Side-chain replacements in a nanobody against an anti-anti-sigma factor

The site on the anti-anti-sigma factor of Actinophytocola algeriensis posed a mixed chemical problem. Its helices presented leucines and valines beside charged and polar groups, so a binder had to cover a hydrophobic surface without stranding the groups around it. No binding measurements entered this work; all structures and effects were predicted.

Target sequence: MGEVDLTTAPLLSAQLELAEAVVVPPAPVILDLTRVTFFESAGVNVLLDHHGRCTELGTRLQVVGSRSVTRVLALVGVDKVIQVVSSQPGPPSESPSLA

Starting nanobody (VHH): QVQLQESGGGLVQAGGSLRLSCTASGRTFIIVNMGWFRQAPGKEREFVATVRWSGGSTDYADSVKGRFTISRDNAKNTVYLQMNSLKPEDTAVYYCAALVEIPGRPGGYKLYWGQGTQVTVSS

The two are predicted to dock like this:
């Protein structure tokens, strides 16, 4: 489970749906991506969709990720709409890859 | 739905310049962020430059700093990439990306991609 791409994005969505089903608002839904090494654009739109679902539920989505994942999310602007926290330093100043 | 349309690509000699444009159009939306990525044959898509729509702060890949400038025209929902001192290594399909908010639904955000425009730099 080192990457999120078109093949694995449905698994991410399913895990978020399960967390949303059991959350007691206003407690956040916390998604741990600290073991993810590669994050494609399909994954970005899953996060954005579930941000919307969490908002409708009266809660919020919080993402914890590596520095490389956190950097990708910042470059596309997601850090302005979803709380994104880095738990470990990633390689600094790399050019992230998106498919 | 939001559609992104790139333009301005083409063939240019090394040392030359090109200016890319990308316009967002569609139903009511608010742009949060726009930027440029590129993909050379056989390689993964890589970040080039981004601009935040509010405030206009920018960021660049190290490989293009000092040569490329991103800018925006808020009234036209358009982002530009001025590419100077072009090198053969800049040859790629350039893709526009936009993060937008869809008003009327709390938390309704989506990332859109354009179809790409080819930039070819010959020696």
């Amino acid at each position: 489970m080192g990457e999120v791409d078109l093949t694995t994005a449905p698994l991410l969505s399913a895990q978020l749906e399960l967390a949303e089903a059991v959350v007691v608002p206003p407690a956040p839904v916390i998604l741990d991506l600290t073991r993810v090494t590669f994050f494609e654009s399909a994954g970005v739109n899953v996060l954005l969709d579930h941000h919307g679902r969490c908002t409708e539920l009266g809660t919020r989505l919080q993402v914890v990720g590596s520095r490389s994942v956190t950097r990708v999310l910042a470059l596309v602007g997601v850090d302005k709409v979803i709380q994104v926290v880095s738990s470990q330093p990633g390689p600094p100043s790399e050019s992230p890859s998106l498919a | 739905q939001v559609q992104l349309q790139e333009s301005g690509g083409g063939l240019v000699q090394a040392g030359g310049s090109l200016r890319l444009s990308c316009t967002a159009s569609g139903r009511t939306f608010i742009i949060v962020n726009m930027g440029w990525f590129r993909q050379a044959p056989g390689k993964e898509r890589e970040f080039v430059a981004t601009v935040r729509w509010s405030g206009g702060s920018t960021d660049y890949a190290d490989s293009v700093k000092g040569r490329f400038t991103i800018s925006r025209d808020n009234a036209k929902n358009t982002v530009y990439l001025q590419m100077n001192s072009l090198k053969p290594e800049d040859t790629a399909v350039y893709y526009c990306a936009a993060l937008v908010e869809i008003p009327g639904r709390p938390g309704g955000y989506k990332l859109y991609w354009g179809q790409g425009t080819q930039v070819t730099v010959s020696s």

Numbering is sequential along each chain, not by an antibody scheme. In the starting model, binder N33 (CDR1) and T50 (CDR2) hydrogen-bonded to the backbone of target L75, while CDR2 residues R52 and D59 formed salt bridges with target D79 and R71, respectively. CDR3 residues L99, Y109 and L111 covered a patch that included target V44, L48, V76 and V81. Framework residues F37, F47 and W113 added packing. Each step altered the current lead, initially this design.

1. In comparison to the starting design, the binder carrying K110R and L111F in CDR3 showed a predicted gain in affinity. K110 had only grazed target N45 and L48, whereas R110 packed against N45 and formed a salt bridge with target D49. F111 kept the leucine's contacts with target V44 and V76 and its backbone hydrogen bond to N45, and also reached target S41, to which binder W113 now hydrogen-bonded. The charge pair and the broader hydrophobic side chain may both have helped, and both were carried forward.

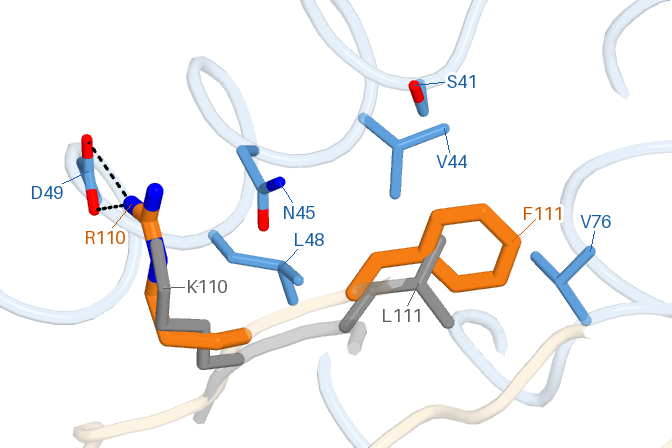
L111F and K110R near target S41, V44, N45, D49 and V76, with old side chains gray, new ones orange and target residues blue. Throughout, dashed lines are the polar contacts of just the one model drawn; only those that persist from model to model count as bonds in the text.

2. Here L99F and G107R, both in CDR3, raised predicted binding. The larger F99 extended the leucine's packing on target L48, G77 and V78 to V81. G107 had scarcely met the target, and R107 made no persistent contact. Elsewhere, the framework gained packing on target V72 and F38, while binder N33, R52 and F111 lost some. Wider hydrophobic coverage was a plausible cause, though neither replacement was isolated. This variant became the current lead.

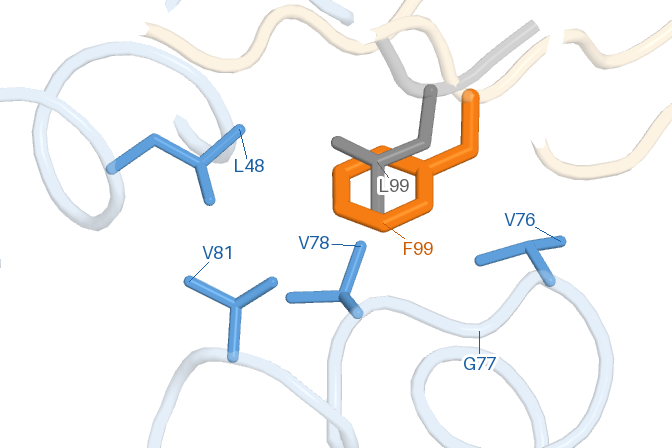
L99F with target L48, V76, G77, V78 and V81.

3. For the binder carrying N33I and F111V, predicted association was strongly disfavored relative to the current lead. No reliable pose emerged. Isoleucine could not supply a side-chain hydrogen bond to the backbone of target L75, and valine offered less reach toward target V44 and V76. Either deficit could have mattered.

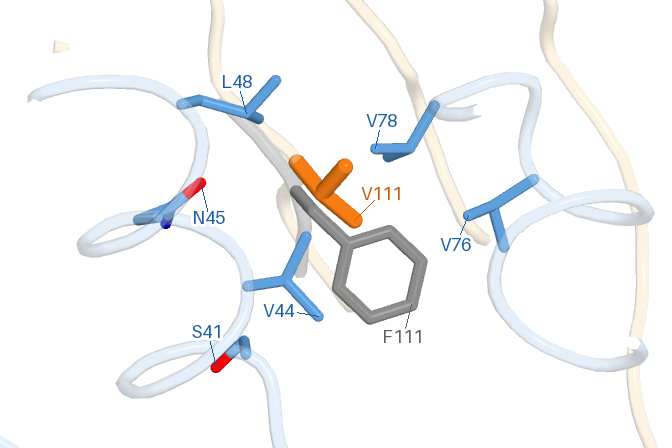
F111V with target S41, V44, N45, L48, V76 and V78.

4. Relative to the current lead, F111G and Y112R in CDR3 made the predicted interaction much weaker. The variant could not be placed with confidence. Y112 had only brushed target S41, but glycine removed the whole side chain that had lain against target V44 and V76, probably leaving them uncovered.

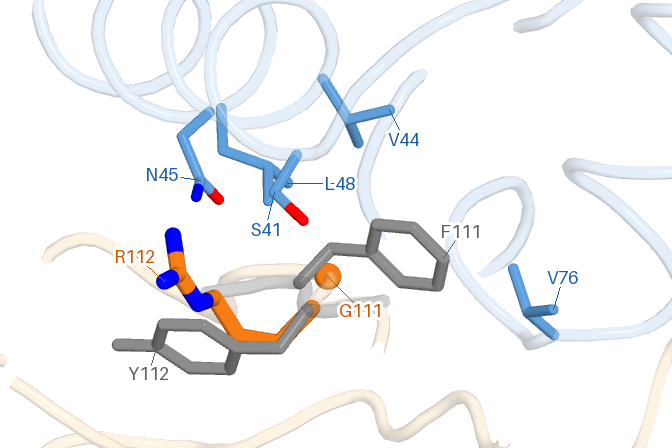
F111G and Y112R, laid onto the earlier design's pose, near target S41, V44, N45 and V76.

5. Compared with the current lead, the binder carrying R110Y and Y112H showed a large predicted loss of affinity. Its pose was uncertain. Neutral tyrosine could not reproduce the salt bridge from R110 to target D49, a possible cause. The effect of histidine at the edge of the interface remained unknown.

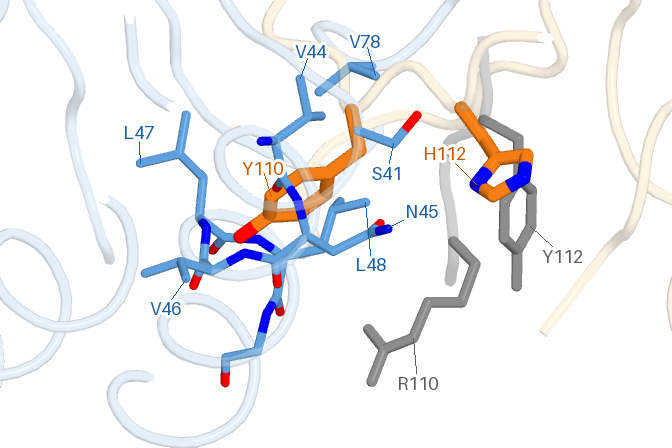
R110Y and Y112H, laid onto the earlier design's pose, near target S41, N45, L48 and D49.

6. Here F99L and F111L lowered predicted binding. L99 retained target L48 and G77 but lost V78 and V81. L111 retained target V44 and the backbone bond to N45 but lost V76. Framework packing on target V72 and F38 also lapsed. Shrinking both side chains at once appeared to thin the hydrophobic contact more than gains elsewhere could offset.

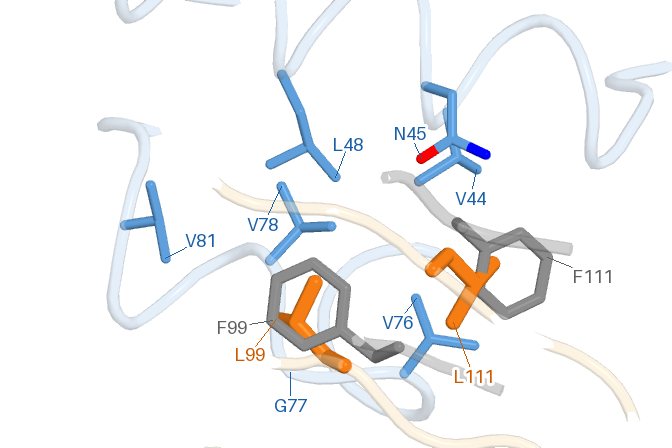
F99L and F111L with target V44, L48, V76, V78 and V81.

7. With F99W and R110K, predicted association was far less favorable than for the current lead. The model gave no dependable arrangement. Tryptophan may have been too bulky for the space between target L48 and V81. Lysine preserved the charge, but in the starting design it had not paired with target D49.

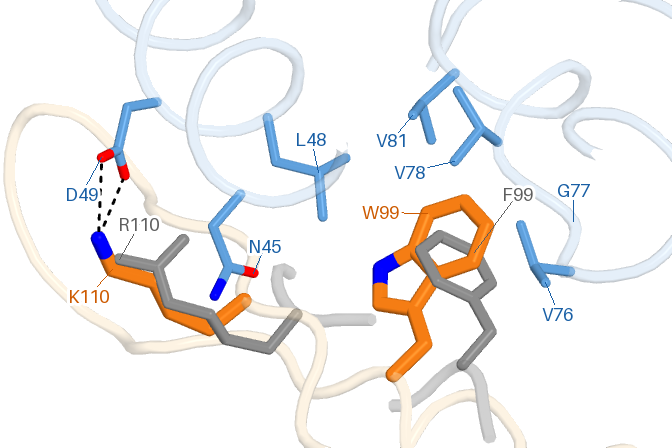
F99W and R110K with target N45, L48, D49, V78 and V81.

8. Against the current lead, F111I and Y112M weakened the modelled interaction substantially. I111 kept the phenylalanine's contacts with target V44, V76 and N45, while M112 gave up only a marginal touch on target S41. These changes alone did not explain the result. Binder W113, however, lost hydrogen bonds to target F39 and S41, suggesting that the end of CDR3 had been disturbed.

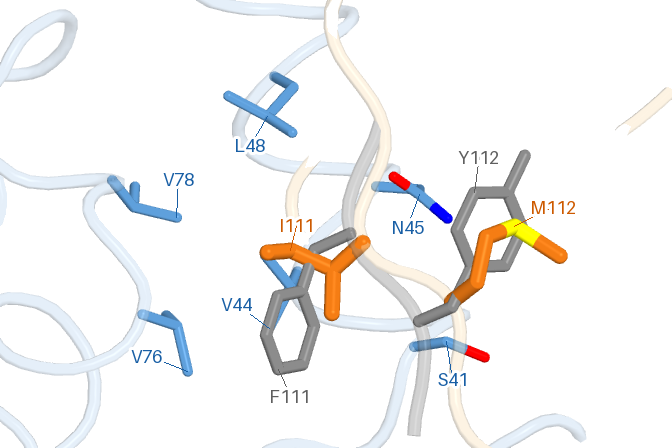
F111I and Y112M with target S41, V44, N45 and V76.

9. The binder carrying F111L and Y112W showed a steep drop in predicted affinity from the current lead. No trustworthy pose was obtained. Leucine reduced the surface available to target V44 and V76. As the same replacement had accompanied a milder loss in step 6, the bulky tryptophan may have added to the penalty.

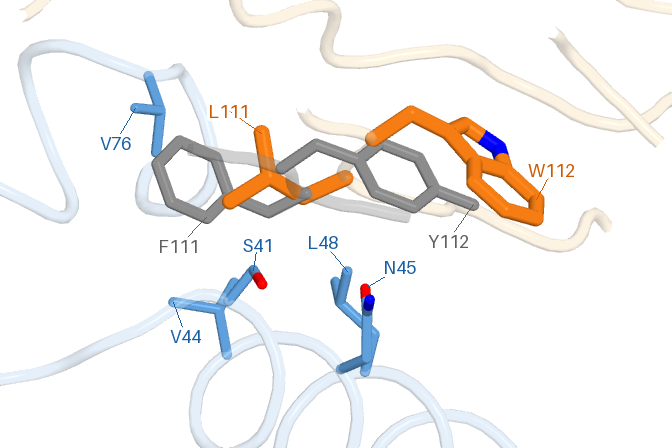
F111L and Y112W with target S41, V44, N45 and V76.

10. Here F99I and Y109L in CDR3 sharply lowered predicted binding. I99 kept target L48 and met V76, but lost G77, V78 and V81. L109 also kept L48 and lost V81. Neither position now covered V81, which suggested that hydrophobicity was insufficient without suitable shape and reach.

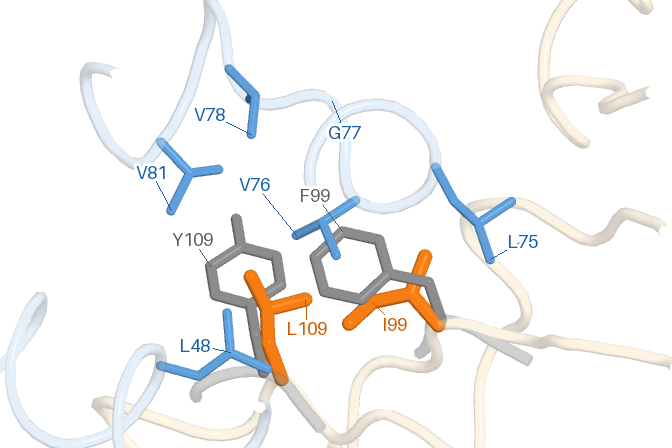
F99I and Y109L with target L48, V76, G77, V78 and V81.

11. For the binder carrying N33D and D59N, predicted association was disfavored relative to the current lead. D33 formed a salt bridge with target K80 but lost the hydrogen bond to the L75 backbone and the packing on V76. Binder position 59, no longer paired with target R71 in the current lead, only skimmed L75 before and after. The new charge pair apparently did not compensate for losing the amide, which can donate a hydrogen bond as a carboxylate cannot.

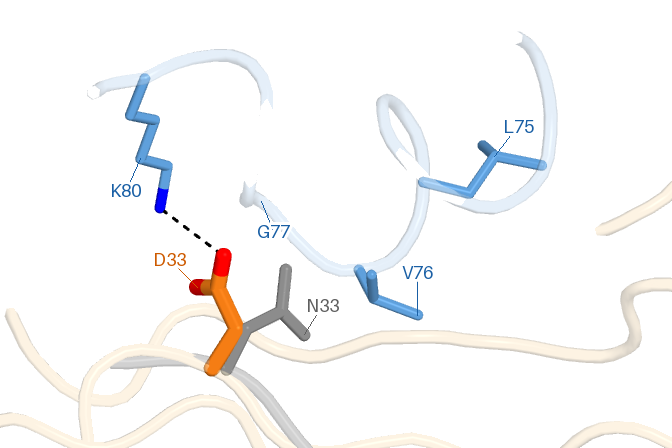
N33D with target L75, V76, G77 and K80.

12. Relative to the current lead, D59E and F99L made the predicted interaction stronger. E59, one methylene longer than aspartate, formed a salt bridge with target R71 and packed on L75. L99 lost target V81 but kept L48, G77 and V78. The pose shifted: binder V32 met target K80 and binder F37 met target L98, while framework contacts with target F38 and F39 were lost. Glutamate's reach was a likely contributor, although it was not isolated. Both replacements entered the current lead.

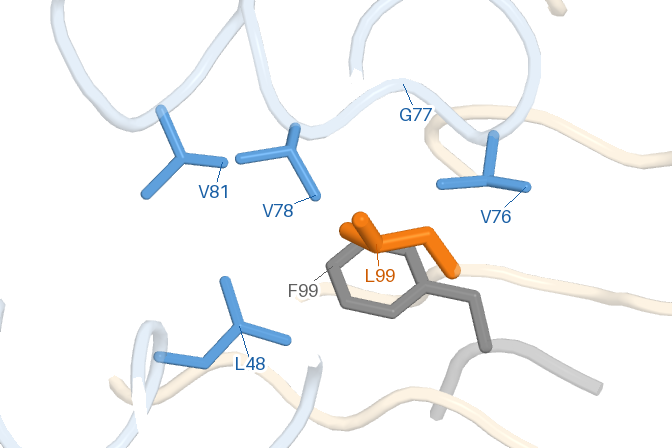
F99L with target L48, V76, G77, V78 and V81.

13. In comparison to the current lead, the binder carrying R110S and F111L lost much of its predicted affinity. The short S110 lost the salt bridge to target D49 and barely reached N45 and L48. L111 kept target V44 and V76 but not L98, which F111 had contacted in the shifted pose. Backbone hydrogen bonds from binder R45 and F47 to target L98 and P96 also disappeared, so the damage seemed to extend to the target's C-terminal tail.

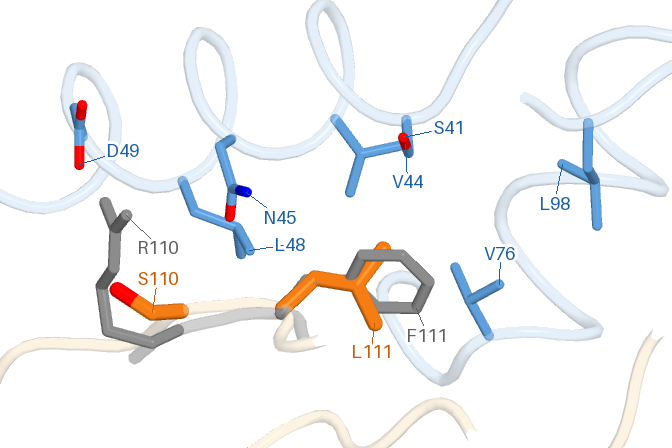
F111L and R110S with target V44, N45, D49, V76 and L98.

14. Here Y109S and F111Y greatly reduced predicted binding. S109 retained target L48 but lost H51 and V81. Y111 kept target V44, V76 and the bond to N45, and exchanged L98 for S41. Binder F37 also lost target V72 and V76. Both the lost ring at 109 and the added hydroxyl at 111 could have suited this hydrophobic surface poorly.

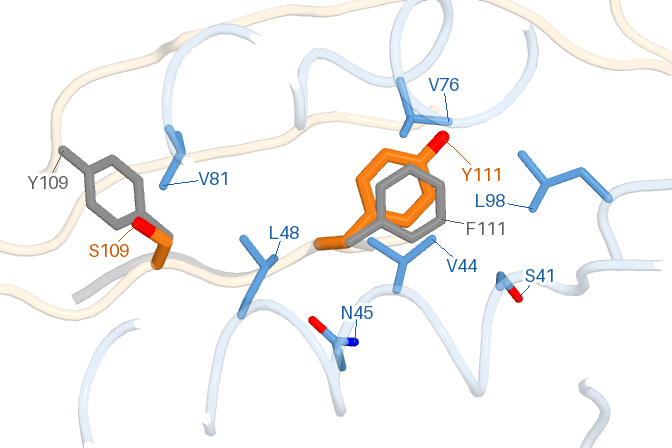
F111Y and Y109S with target S41, V44, L48, V76, V81 and L98.

15. For the binder carrying E59Y and F111M, computed association was heavily disfavored against the current lead. The complex lacked a reliable pose. Tyrosine removed the charge that had paired with target R71, and flexible methionine may have been a poor substitute for a flat ring against target V44, V76 and L98.

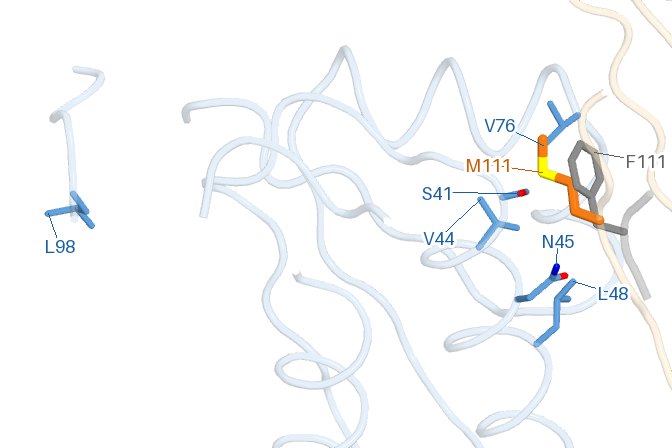
F111M with target S41, V44, N45, V76 and L98.

16. Relative to the current lead, N33S and F111L made the expected interaction far weaker. Placement was again uncertain. Serine can donate a hydrogen bond but may have been too short to reach the backbone of target L75, while leucine had already failed to reach target L98 in step 13.

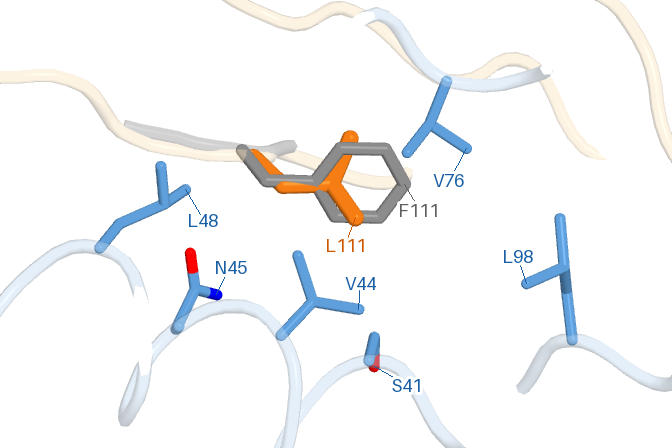
F111L with target S41, V44, N45, V76 and L98.

17. The binder carrying E59D and Y109P showed a large predicted loss of affinity against the current lead. D59 lost the salt bridge to target R71 and barely met L75, consistent with a need for glutamate's length. P109 kept target V81 but lost L48 and H51, and may have constrained CDR3. The pose shifted, and contacts gained in step 12 with target K80, G77 and L98 were lost.

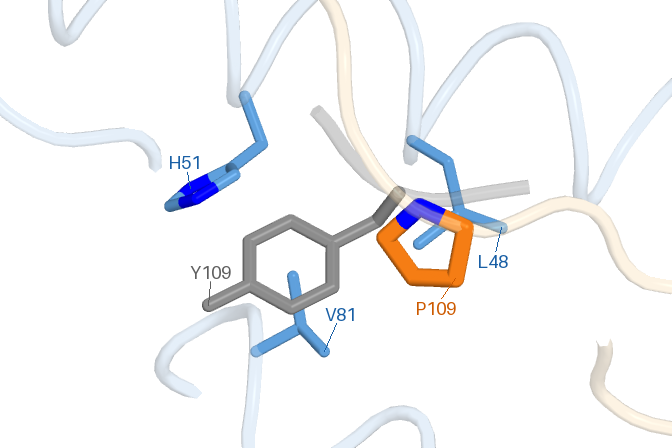
Y109P with target L48, H51 and V81.

18. Here R52Y and Y109P lowered predicted binding severely. No confident placement resulted. R52 had hydrogen-bonded to the backbone of target A74, paired with D79 and packed on K80 despite their like charges. Tyrosine removed that repulsion but also the salt bridge. Because proline again replaced the ring at 109, the loss could not be assigned to either position.

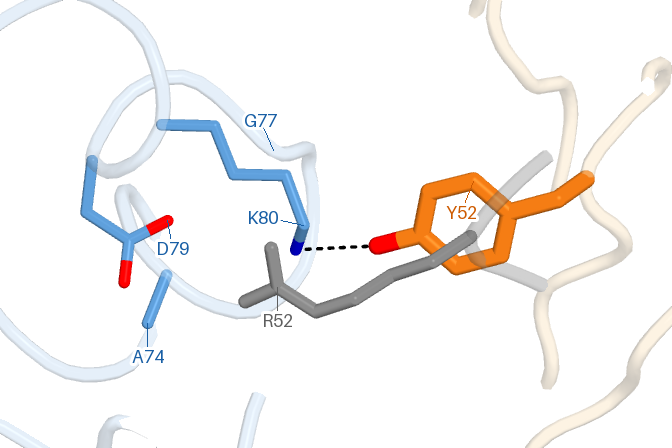
R52Y with target A74, G77, D79 and K80.

The best design overall came from step 12. It carried D59E, G107R, K110R and L111F, with position 99 returned to leucine. Its modelled interface was confident, and it was predicted to bind far better than the starting design.

Final sequence: QVQLQESGGGLVQAGGSLRLSCTASGRTFIIVNMGWFRQAPGKEREFVATVRWSGGSTEYADSVKGRFTISRDNAKNTVYLQMNSLKPEDTAVYYCAALVEIPGRPRGYRFYWGQGTQVTVSS

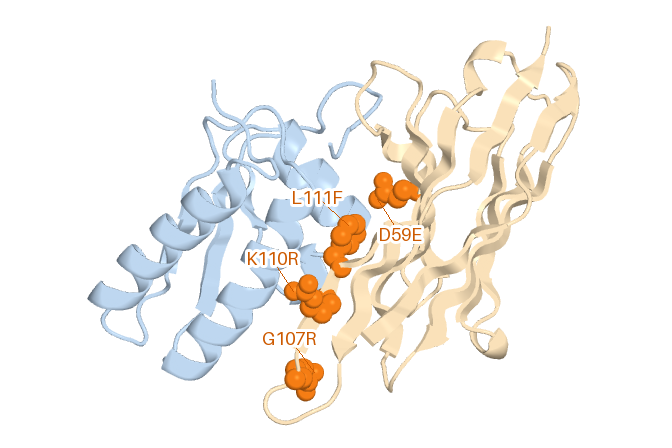
The final complex, with the target pale blue, the binder pale orange and side chains that differ from the start as orange spheres.

Because replacements came in pairs, the preferences at single positions remained inferences. The predictions favored a hydrophobic center: phenylalanine at binder 111 against target V44, V76 and L98, tyrosine at 109 against target L48, H51 and V81, and leucine or phenylalanine at 99 against target L48, G77 and V78. Around it they favored long charged side chains, with binder R110 paired to target D49, E59 to R71 and R52 to D79, together with the amide of binder N33 at the backbone of target L75. Binder T50 and framework residues F37, R45, F47 and W113 completed the interface but were not varied.

The predictions argued against shortening or neutralizing the charged side chains, replacing the rings at binder 109 and 111 or the amide at 33, and placing tryptophan or isoleucine at 99. Every variant that altered binder Y112 also fared poorly, so this tyrosine appeared best retained despite its slight contact with the target.